Interviewer: What surface does this antibody Fv cover?

Designer: A patch of helices and an adjoining proline-rich loop on the Fe-S hydro-lyase tartrate dehydratase beta-type catalytic domain-containing protein. Every structure and outcome here is computed, and nothing is measured.

Interviewer: The target sequence is: MSKVHHLTSPFSEEVIRSLHAGDTVYFDGPLFGIRDLTQIHIFDHNNPPPVSLEGMPCIHTAPSLRKVGDKWEKICVGTTTSTRMDRFTPGLIGQYGVRAIIGKGGLYQGSLDAMKKYGAVYLAIVGGAAALETEQIEEVEAVYFEELHPEALYRFRVKNFGPLTVAMDSHGVHLYDQVTENVKKKLPEIYAKLGVL

The starting antibody is: VH: EVQLVESGGGLVQPGGSLRLSCAASGFTKPSPGMNWVRQAPGKGLEWVGQIRNEFKDYTTHYAESVKGRFTISRDDSKNSLYLQMNSLKTEDTAVYYCARLSITPPNRLYWGQGTTVTVSS VL: DIVMTQTPLSLSVTPGQPASISCKSSQSVEDEYGFTLLNWVLQKPGQSPQRLIYEASNRASGVPDRFSGSGSGTDFTLKISRVEAEDVGVYYCMQSRDTRTFGQGTKLEIK

Structure prediction before any mutation:
Amino acid sequence: MSKVHHLTSPFSEEVIRSLHAGDTVYFDGPLFGIRDLTQIHIFDHNNPPPVSLEGMPCIHTAPSLRKVGDKWEKICVGTTTSTRMDRFTPGLIGQYGVRAIIGKGGLYQGSLDAMKKYGAVYLAIVGGAAALETEQIEEVEAVYFEELHPEALYRFRVKNFGPLTVAMDSHGVHLYDQVTENVKKKLPEIYAKLGVL
Amino acid sequence: EVQLVESGGGLVQPGGSLRLSCAASGFTKPSPGMNWVRQAPGKGLEWVGQIRNEFKDYTTHYAESVKGRFTISRDDSKNSLYLQMNSLKTEDTAVYYCARLSITPPNRLYWGQGTTVTVSS
Amino acid sequence: DIVMTQTPLSLSVTPGQPASISCKSSQSVEDEYGFTLLNWVLQKPGQSPQRLIYEASNRASGVPDRFSGSGSGTDFTLKISRVEAEDVGVYYCMQSRDTRTFGQGTKLEIK
């Protein structure tokens, strides 16, 4: 039976371990935006984040923002496909203590293994239009590695962010493993054709 | 705050060996990587090598001038970095520094005070 | 190793006047992702080296805006718009694209 959770970031390991694939999540608190260039900067060029990501959710995004004086204001914050960034995800979780990855399309087995080992989840955005996701972001609190904008490291404050689906949990379950299920469904058919012999 | 303290320098004859240590404190974990840099008397800075962290399998890289003779290692339980120097040459005479060279804001370089190695007969 | 060549190796400047230092690399210091992995470092007399510029043109935190970096590929320049007495020291370029290599250094003195 799937459950609905109303959480506050940063997330503890205990809270993350209580989530199961198929559950729905809403949360309040800090949310970090991250994409390819920042992760290349951190992991390939060996430049650690200037702030703690421990317990934090990270959303895969290249937001449209406007700098007004010393502040950054949102224009549009949408979510991008996660699979291109899969190779960085074990490091975000294991090295920097990130506990939730938010995006579209899920991640691969290496990331699922890291989520099981260290206690993290993948949260898929359900039916989120960019306008709705933008509305749930109350403020752009900071931008780190500003020279990398629109692929810098952003800290947002969110309220009632969601609905999000737990698509990969910390128990080794991947909700959307359609390739494996398609192979399983086809095996009886294949064996029947061969066994007619 | 970050502090780096080198030790183990001294006088050694050509062909000899020496092991330098660097005690690190004030790091937020994990350090992204650590470097050795040297400066010969009256000369410029020369990068010696680096070691990555546990998540990069402690991979090492070396300047060509020291490759095959120097070995960098680390012990994370002691927050320590090491430089094993073998087959020393007079050209290796320098002050040796351990350093963090990342550009993470505030973009500051972190250096130790250095330890002096003198290779002469 | 990528060789970094600085010119001039020595510079004597009247206070308030500009200074310019060139750095040329034997290979491109741009990586496959479009980062330019070029730094400028200053070692003042009796002090540890400090970063001035990273990624060719970005000033490190706390560095005065009279310092600027420019260039791409293999050709880079550090400019000081108005030299001050505190700017005395040895300036190095350093690439970090493939291992790390410093230039020979440029000693800046006040005339």

How are residues labelled?

Designer: H: and L: mark the binder's heavy and light chains, and target residues have no prefix. Numbering runs sequentially along each chain. Every candidate is built on the parent, the best design so far.

Interviewer: Would aspartate in place of H:Asn53, with glutamine in place of H:Lys56, be expected to raise or lower binding?

Designer: Raise it, most likely, so this becomes the parent. In CDR-H2, H:Asp53 turns a glancing contact with Gln95 into a hydrogen bond, while position 56 still only grazes Phe43. Nearby, H:Glu54 gains bonds to Lys117 and Tyr118. Together these may outweigh the hydrogen bonds CDR-H3 loses.

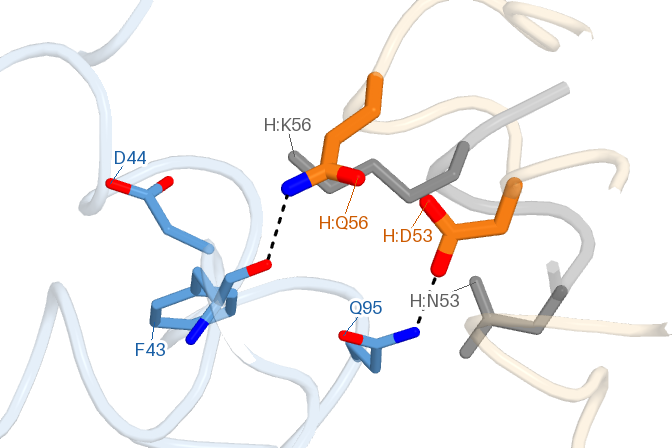
Aspartate in place of H:Asn53 and glutamine in place of H:Lys56, with old side chains gray, new ones orange, and target Phe43, Asp44 and Gln95 blue. The close-ups each come from a single predicted structure, whose polar contacts are dashed; a bond that most other predictions lack is treated as absent in the text.

Interviewer: Does arginine in place of H:Lys29, with asparagine in place of H:Ile103, enhance binding?

Designer: No, it reduces predicted binding. In CDR-H1, arginine preserves the salt bridge to the target's Glu54. In CDR-H3, asparagine bonds to the Gln95 backbone but keeps only Tyr96 of isoleucine's packing partners, Pro48, Gln95 and Tyr96. That patch may prefer a nonpolar side chain.

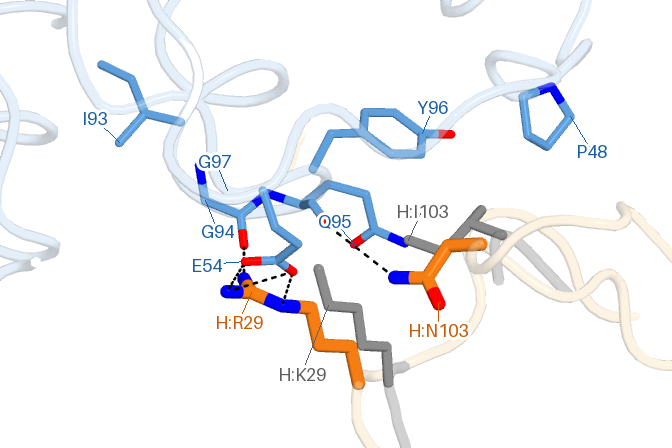
Arginine in place of H:Lys29 and asparagine in place of H:Ile103, with target Pro48, Glu54, Gln95 and Tyr96.

Interviewer: What's the outcome of aspartate in place of H:Ser102 and tyrosine in place of L:Glu55?

Designer: A predicted improvement, and both carry forward. Position 102 just brushes Pro48 either way. In CDR-L2, glutamate bonds to His41 and Asn47 but sits near the negative Glu147. Tyrosine removes that repulsion, and both packs against and hydrogen-bonds to His41 and His45. That is a plausible cause, though neither mutation is isolated.

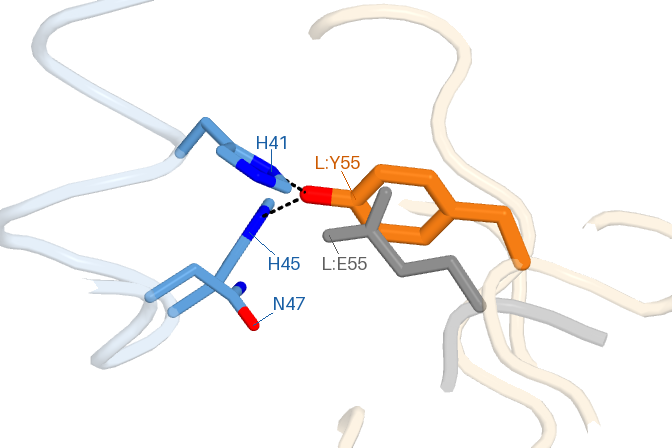
Tyrosine in place of L:Glu55, with target His41, His45 and Asn47.

Interviewer: Do methionine in place of H:Phe55 and glycine in place of H:Asp102 make the binder less effective?

Designer: Yes, far less in the prediction. The CDR-H2 phenylalanine lies across Pro90, Gly91, Gly94, Gln95 and Tyr118. Methionine misses Gly94 and Tyr118, and the Lys117 salt bridge disappears. Glycine, like aspartate, hardly meets the target, but might loosen CDR-H3.

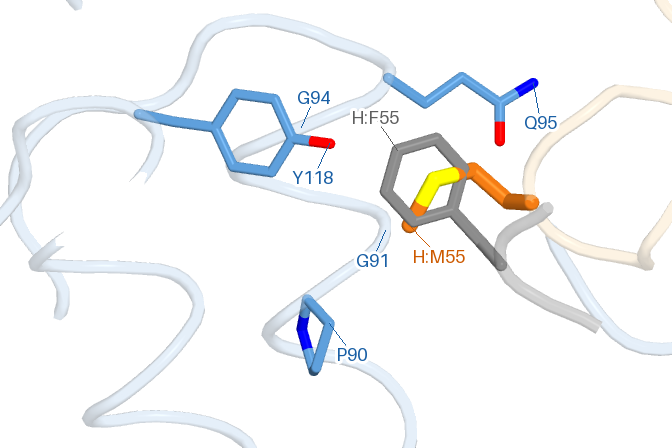
Methionine in place of H:Phe55, with target Pro90, Gly94 and Tyr118.

Interviewer: Would I regret ordering arginine in place of H:Asn107 with phenylalanine in place of L:Tyr55?

Designer: Probably; modelled binding gets much worse. Arginine extends CDR-H3's contact from Pro48 to Pro49 and Pro50. But phenylalanine, lacking a hydroxyl, loses the histidine hydrogen bonds. The Lys117 salt bridge also goes, as does a bond this parent makes from H:Gln56 to the Phe43 backbone.

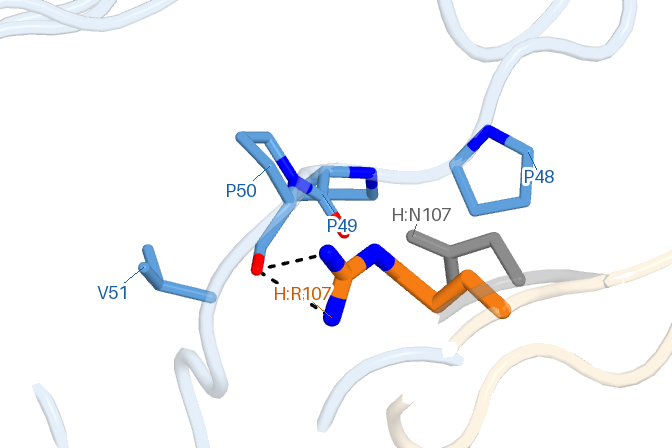
Arginine in place of H:Asn107, with target Pro48, Pro49 and Pro50.

Interviewer: Does methionine in place of H:Phe55, with tyrosine in place of L:Phe35, improve affinity?

Designer: No, predicted affinity drops. The CDR-L1 tyrosine retains the packing against Leu37, Ile40, His45 and Leu148, adding a bond to the Leu37 backbone. Methionine again misses Tyr118, and the Lys117 bridge again breaks. A flat ring probably fits better over the helix's glycines.

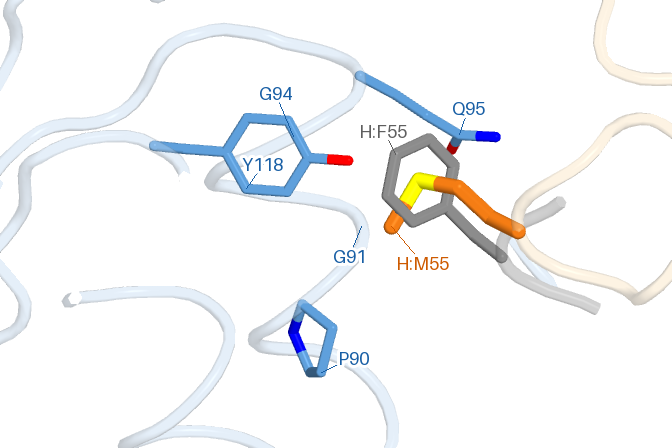
Methionine in place of H:Phe55, with target Gly91, Gly94 and Tyr118.

Interviewer: Would isoleucine in place of H:Leu101 and leucine in place of L:Tyr55 raise or lower binding?

Designer: Neither; expected binding is about level, so the parent stays. In CDR-H3, isoleucine keeps Pro48 but lets go of Asn46. Leucine rests on His41 without hydrogen bonds, suggesting tyrosine's bonds are dispensable here.

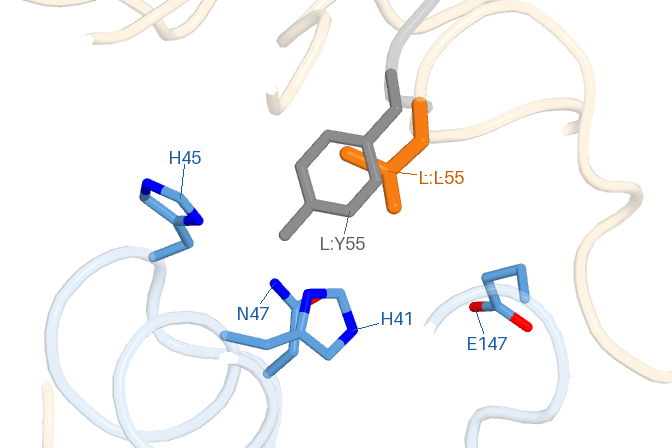
Leucine in place of L:Tyr55, with target His41, His45 and Glu147.

Interviewer: Does glycine in place of H:Glu54, with phenylalanine in place of L:Tyr55, enhance binding?

Designer: No, computed binding falls sharply. Glycine has no side chain to pair with Lys117, and phenylalanine keeps only the packing against His41. Either mutation could contribute.

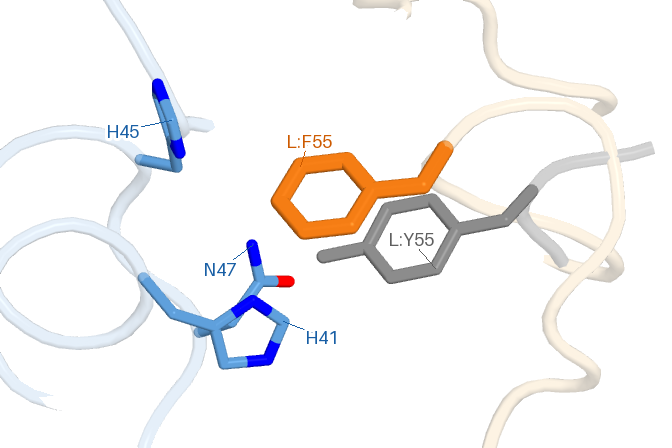
Phenylalanine in place of L:Tyr55, with target His41 and His45.

Interviewer: What comes of tyrosine in place of H:Leu101 and glutamate in place of L:Tyr55?

Designer: A reduction in predicted binding. Tyrosine covers Asn46 and Pro48 as leucine does. Glutamate still bonds to His41, but gives up the histidine packing and returns a negative charge beside Glu147, which is probably unfavorable.

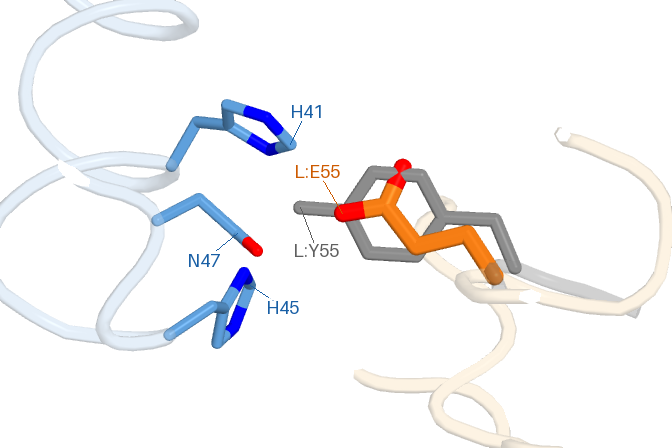
Glutamate in place of L:Tyr55, with target His41, His45 and Asn47.

Interviewer: Does tyrosine in place of H:Leu101, with glutamate in place of L:Ser96, make the binder less effective?

Designer: Yes, as modelled. In CDR-L3, serine has no lasting contact and glutamate only skims His45. Positions H:101 and H:103 both lose their packing against Pro48. Both candidates with H:Tyr101 fall behind, so its bulk may be unwelcome.

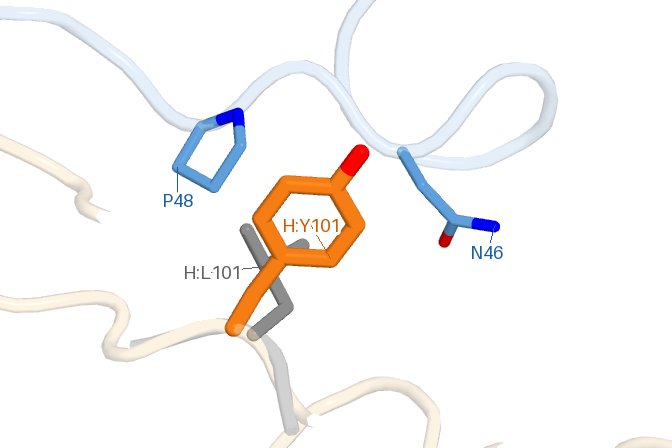
Tyrosine in place of H:Leu101, with target Asn46 and Pro48.

Interviewer: Would I regret leucine in place of H:Pro105 with asparagine in place of L:Phe35?

Designer: Not really; predicted binding is about unchanged, and the parent stays. In CDR-H3, leucine adds Ser52 to proline's contacts with Pro50 and Val51. Asparagine abandons the ring's hydrophobic packing, and the contacts don't explain why that costs so little.

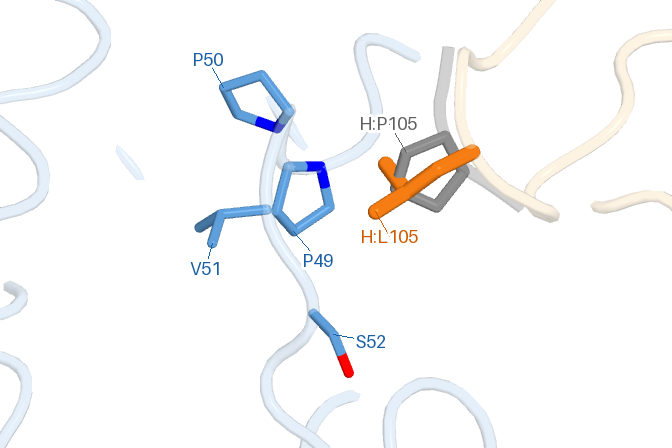
Leucine in place of H:Pro105, with target Pro50, Val51 and Ser52.

Interviewer: Can you tell me whether isoleucine in place of H:Leu101, with aspartate in place of L:Asn58, improves affinity?

Designer: No, computed affinity is steady, and neither is kept. Isoleucine again loses Asn46. In CDR-L2, aspartate presses against Glu147, which asparagine only grazes, but their like charges may cancel any benefit.

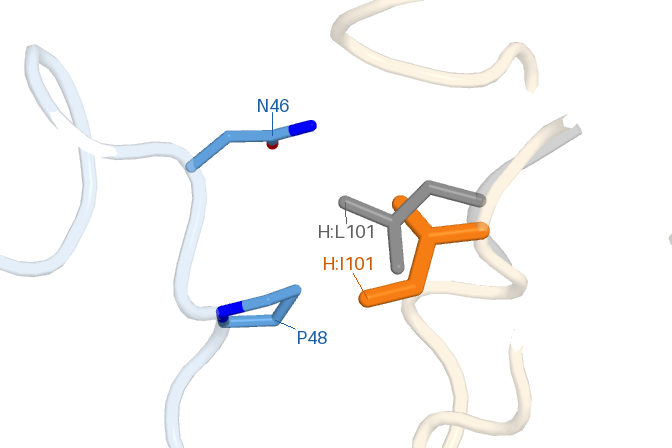
Isoleucine in place of H:Leu101, with target Asn46 and Pro48.

Interviewer: Would isoleucine in place of H:Asp102 and leucine in place of H:Pro105 be expected to raise or lower binding?

Designer: Lower it, most likely by a lot. Position 102 still scarcely reaches the target, while leucine now merely brushes Pro50 and misses Val51. H:Leu101 and H:Ile103 lose contacts too. Since H:Leu105 is tolerated in another pairing, position 102 may influence the loop's shape.

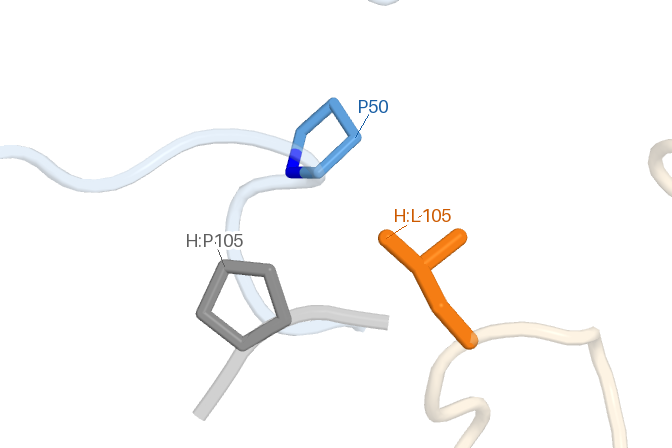
Leucine in place of H:Pro105 near target Pro50, with the old binder laid onto the new pose.

Interviewer: Does asparagine in place of L:Leu37, with phenylalanine in place of L:Tyr55, enhance binding?

Designer: No, it reduces modelled binding. In CDR-L1, asparagine trades packing against His45 for a hydrogen bond. Phenylalanine touches both histidines but bonds to neither. Each candidate carrying it falls behind, yet leucine is tolerated there, so missing hydrogen bonds cannot be the whole explanation.

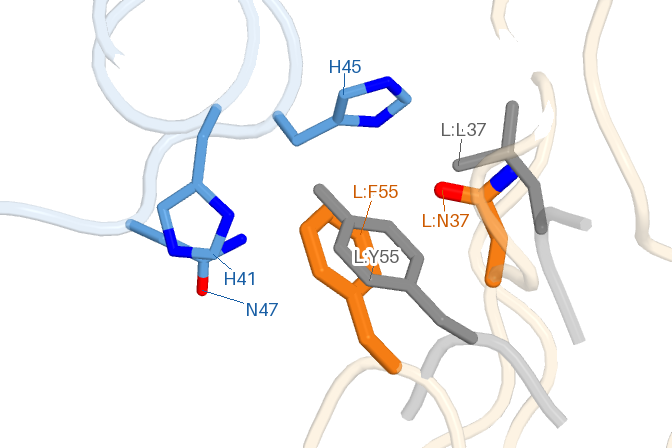
Asparagine in place of L:Leu37 and phenylalanine in place of L:Tyr55, with target His41 and His45.

Interviewer: What's the outcome of valine in place of H:Gln56 and asparagine in place of L:Tyr55?

Designer: No meaningful predicted shift, so the parent stands. Valine loses the Phe43 backbone bond, asparagine loses the histidines, and the Lys117 bridge goes too. The contacts don't account for this tolerance.

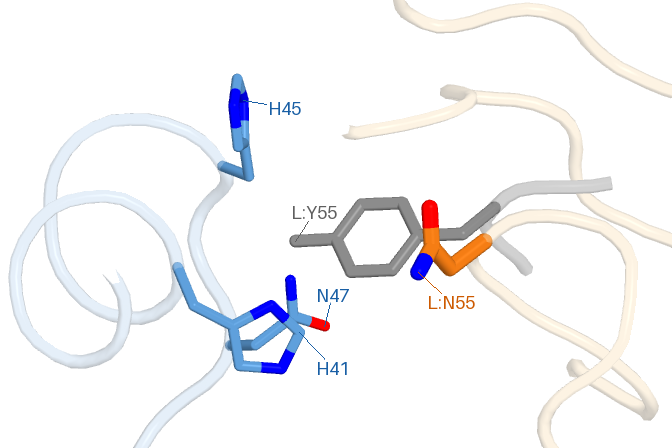
Asparagine in place of L:Tyr55, with target His41, His45 and Asn47.

Interviewer: Do lysine in place of H:Gln56 and proline in place of H:Asn107 make the binder less effective?

Designer: No, it is predicted to be more effective, and both are kept. Lysine, the starting residue, exchanges the backbone bond for packing against Phe43 and a salt bridge with Asp44, despite the nearby Arg87. Proline reaches Pro49 as well as Pro48 and may stiffen CDR-H3. The credit could belong to either or both.

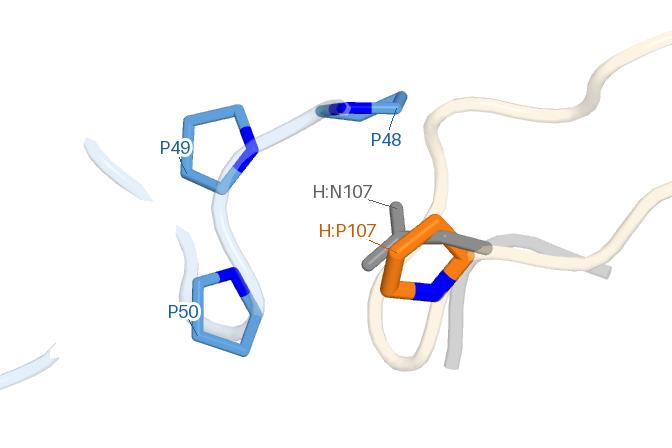
Proline in place of H:Asn107, with target Pro48, Pro49 and Pro50.

Interviewer: Which design is best overall?

Designer: That candidate: VH: EVQLVESGGGLVQPGGSLRLSCAASGFTKPSPGMNWVRQAPGKGLEWVGQIRDEFKDYTTHYAESVKGRFTISRDDSKNSLYLQMNSLKTEDTAVYYCARLDITPPPRLYWGQGTTVTVSS VL: DIVMTQTPLSLSVTPGQPASISCKSSQSVEDEYGFTLLNWVLQKPGQSPQRLIYYASNRASGVPDRFSGSGSGTDFTLKISRVEAEDVGVYYCMQSRDTRTFGQGTKLEIK

It differs from the start at H:Asp53, H:Asp102, H:Pro107 and L:Tyr55. Its predicted binding is far better, and its interface is modelled with confidence.

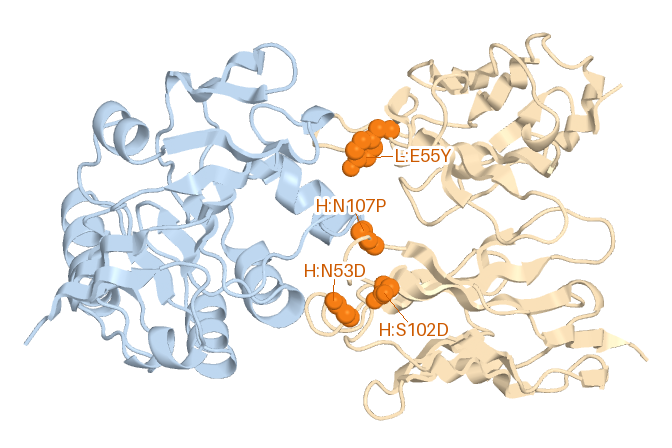
The whole final complex, with the target pale blue, the binder pale orange and side chains that differ from the start as orange spheres.

Interviewer: What does this target want from a binder?

Designer: The predictions favor an aromatic H:Phe55 over Gly91 and Gly94, flanked by charged partners: H:Asp53 for Gln95, H:Glu54 for Lys117 and H:Lys56 for Asp44. Along the proline-rich loop they favor nonpolar side chains at H:101, H:103, H:105 and H:107. Against His41 and His45 they favor an uncharged L:55, with tyrosine in the best design and leucine or asparagine tolerated.

They argue against methionine at H:55, glycine at H:54, tyrosine at H:101, glycine or isoleucine at H:102, asparagine at H:103, and glutamate or phenylalanine at L:55. Every mutation comes paired with another, so each single-position preference remains an inference.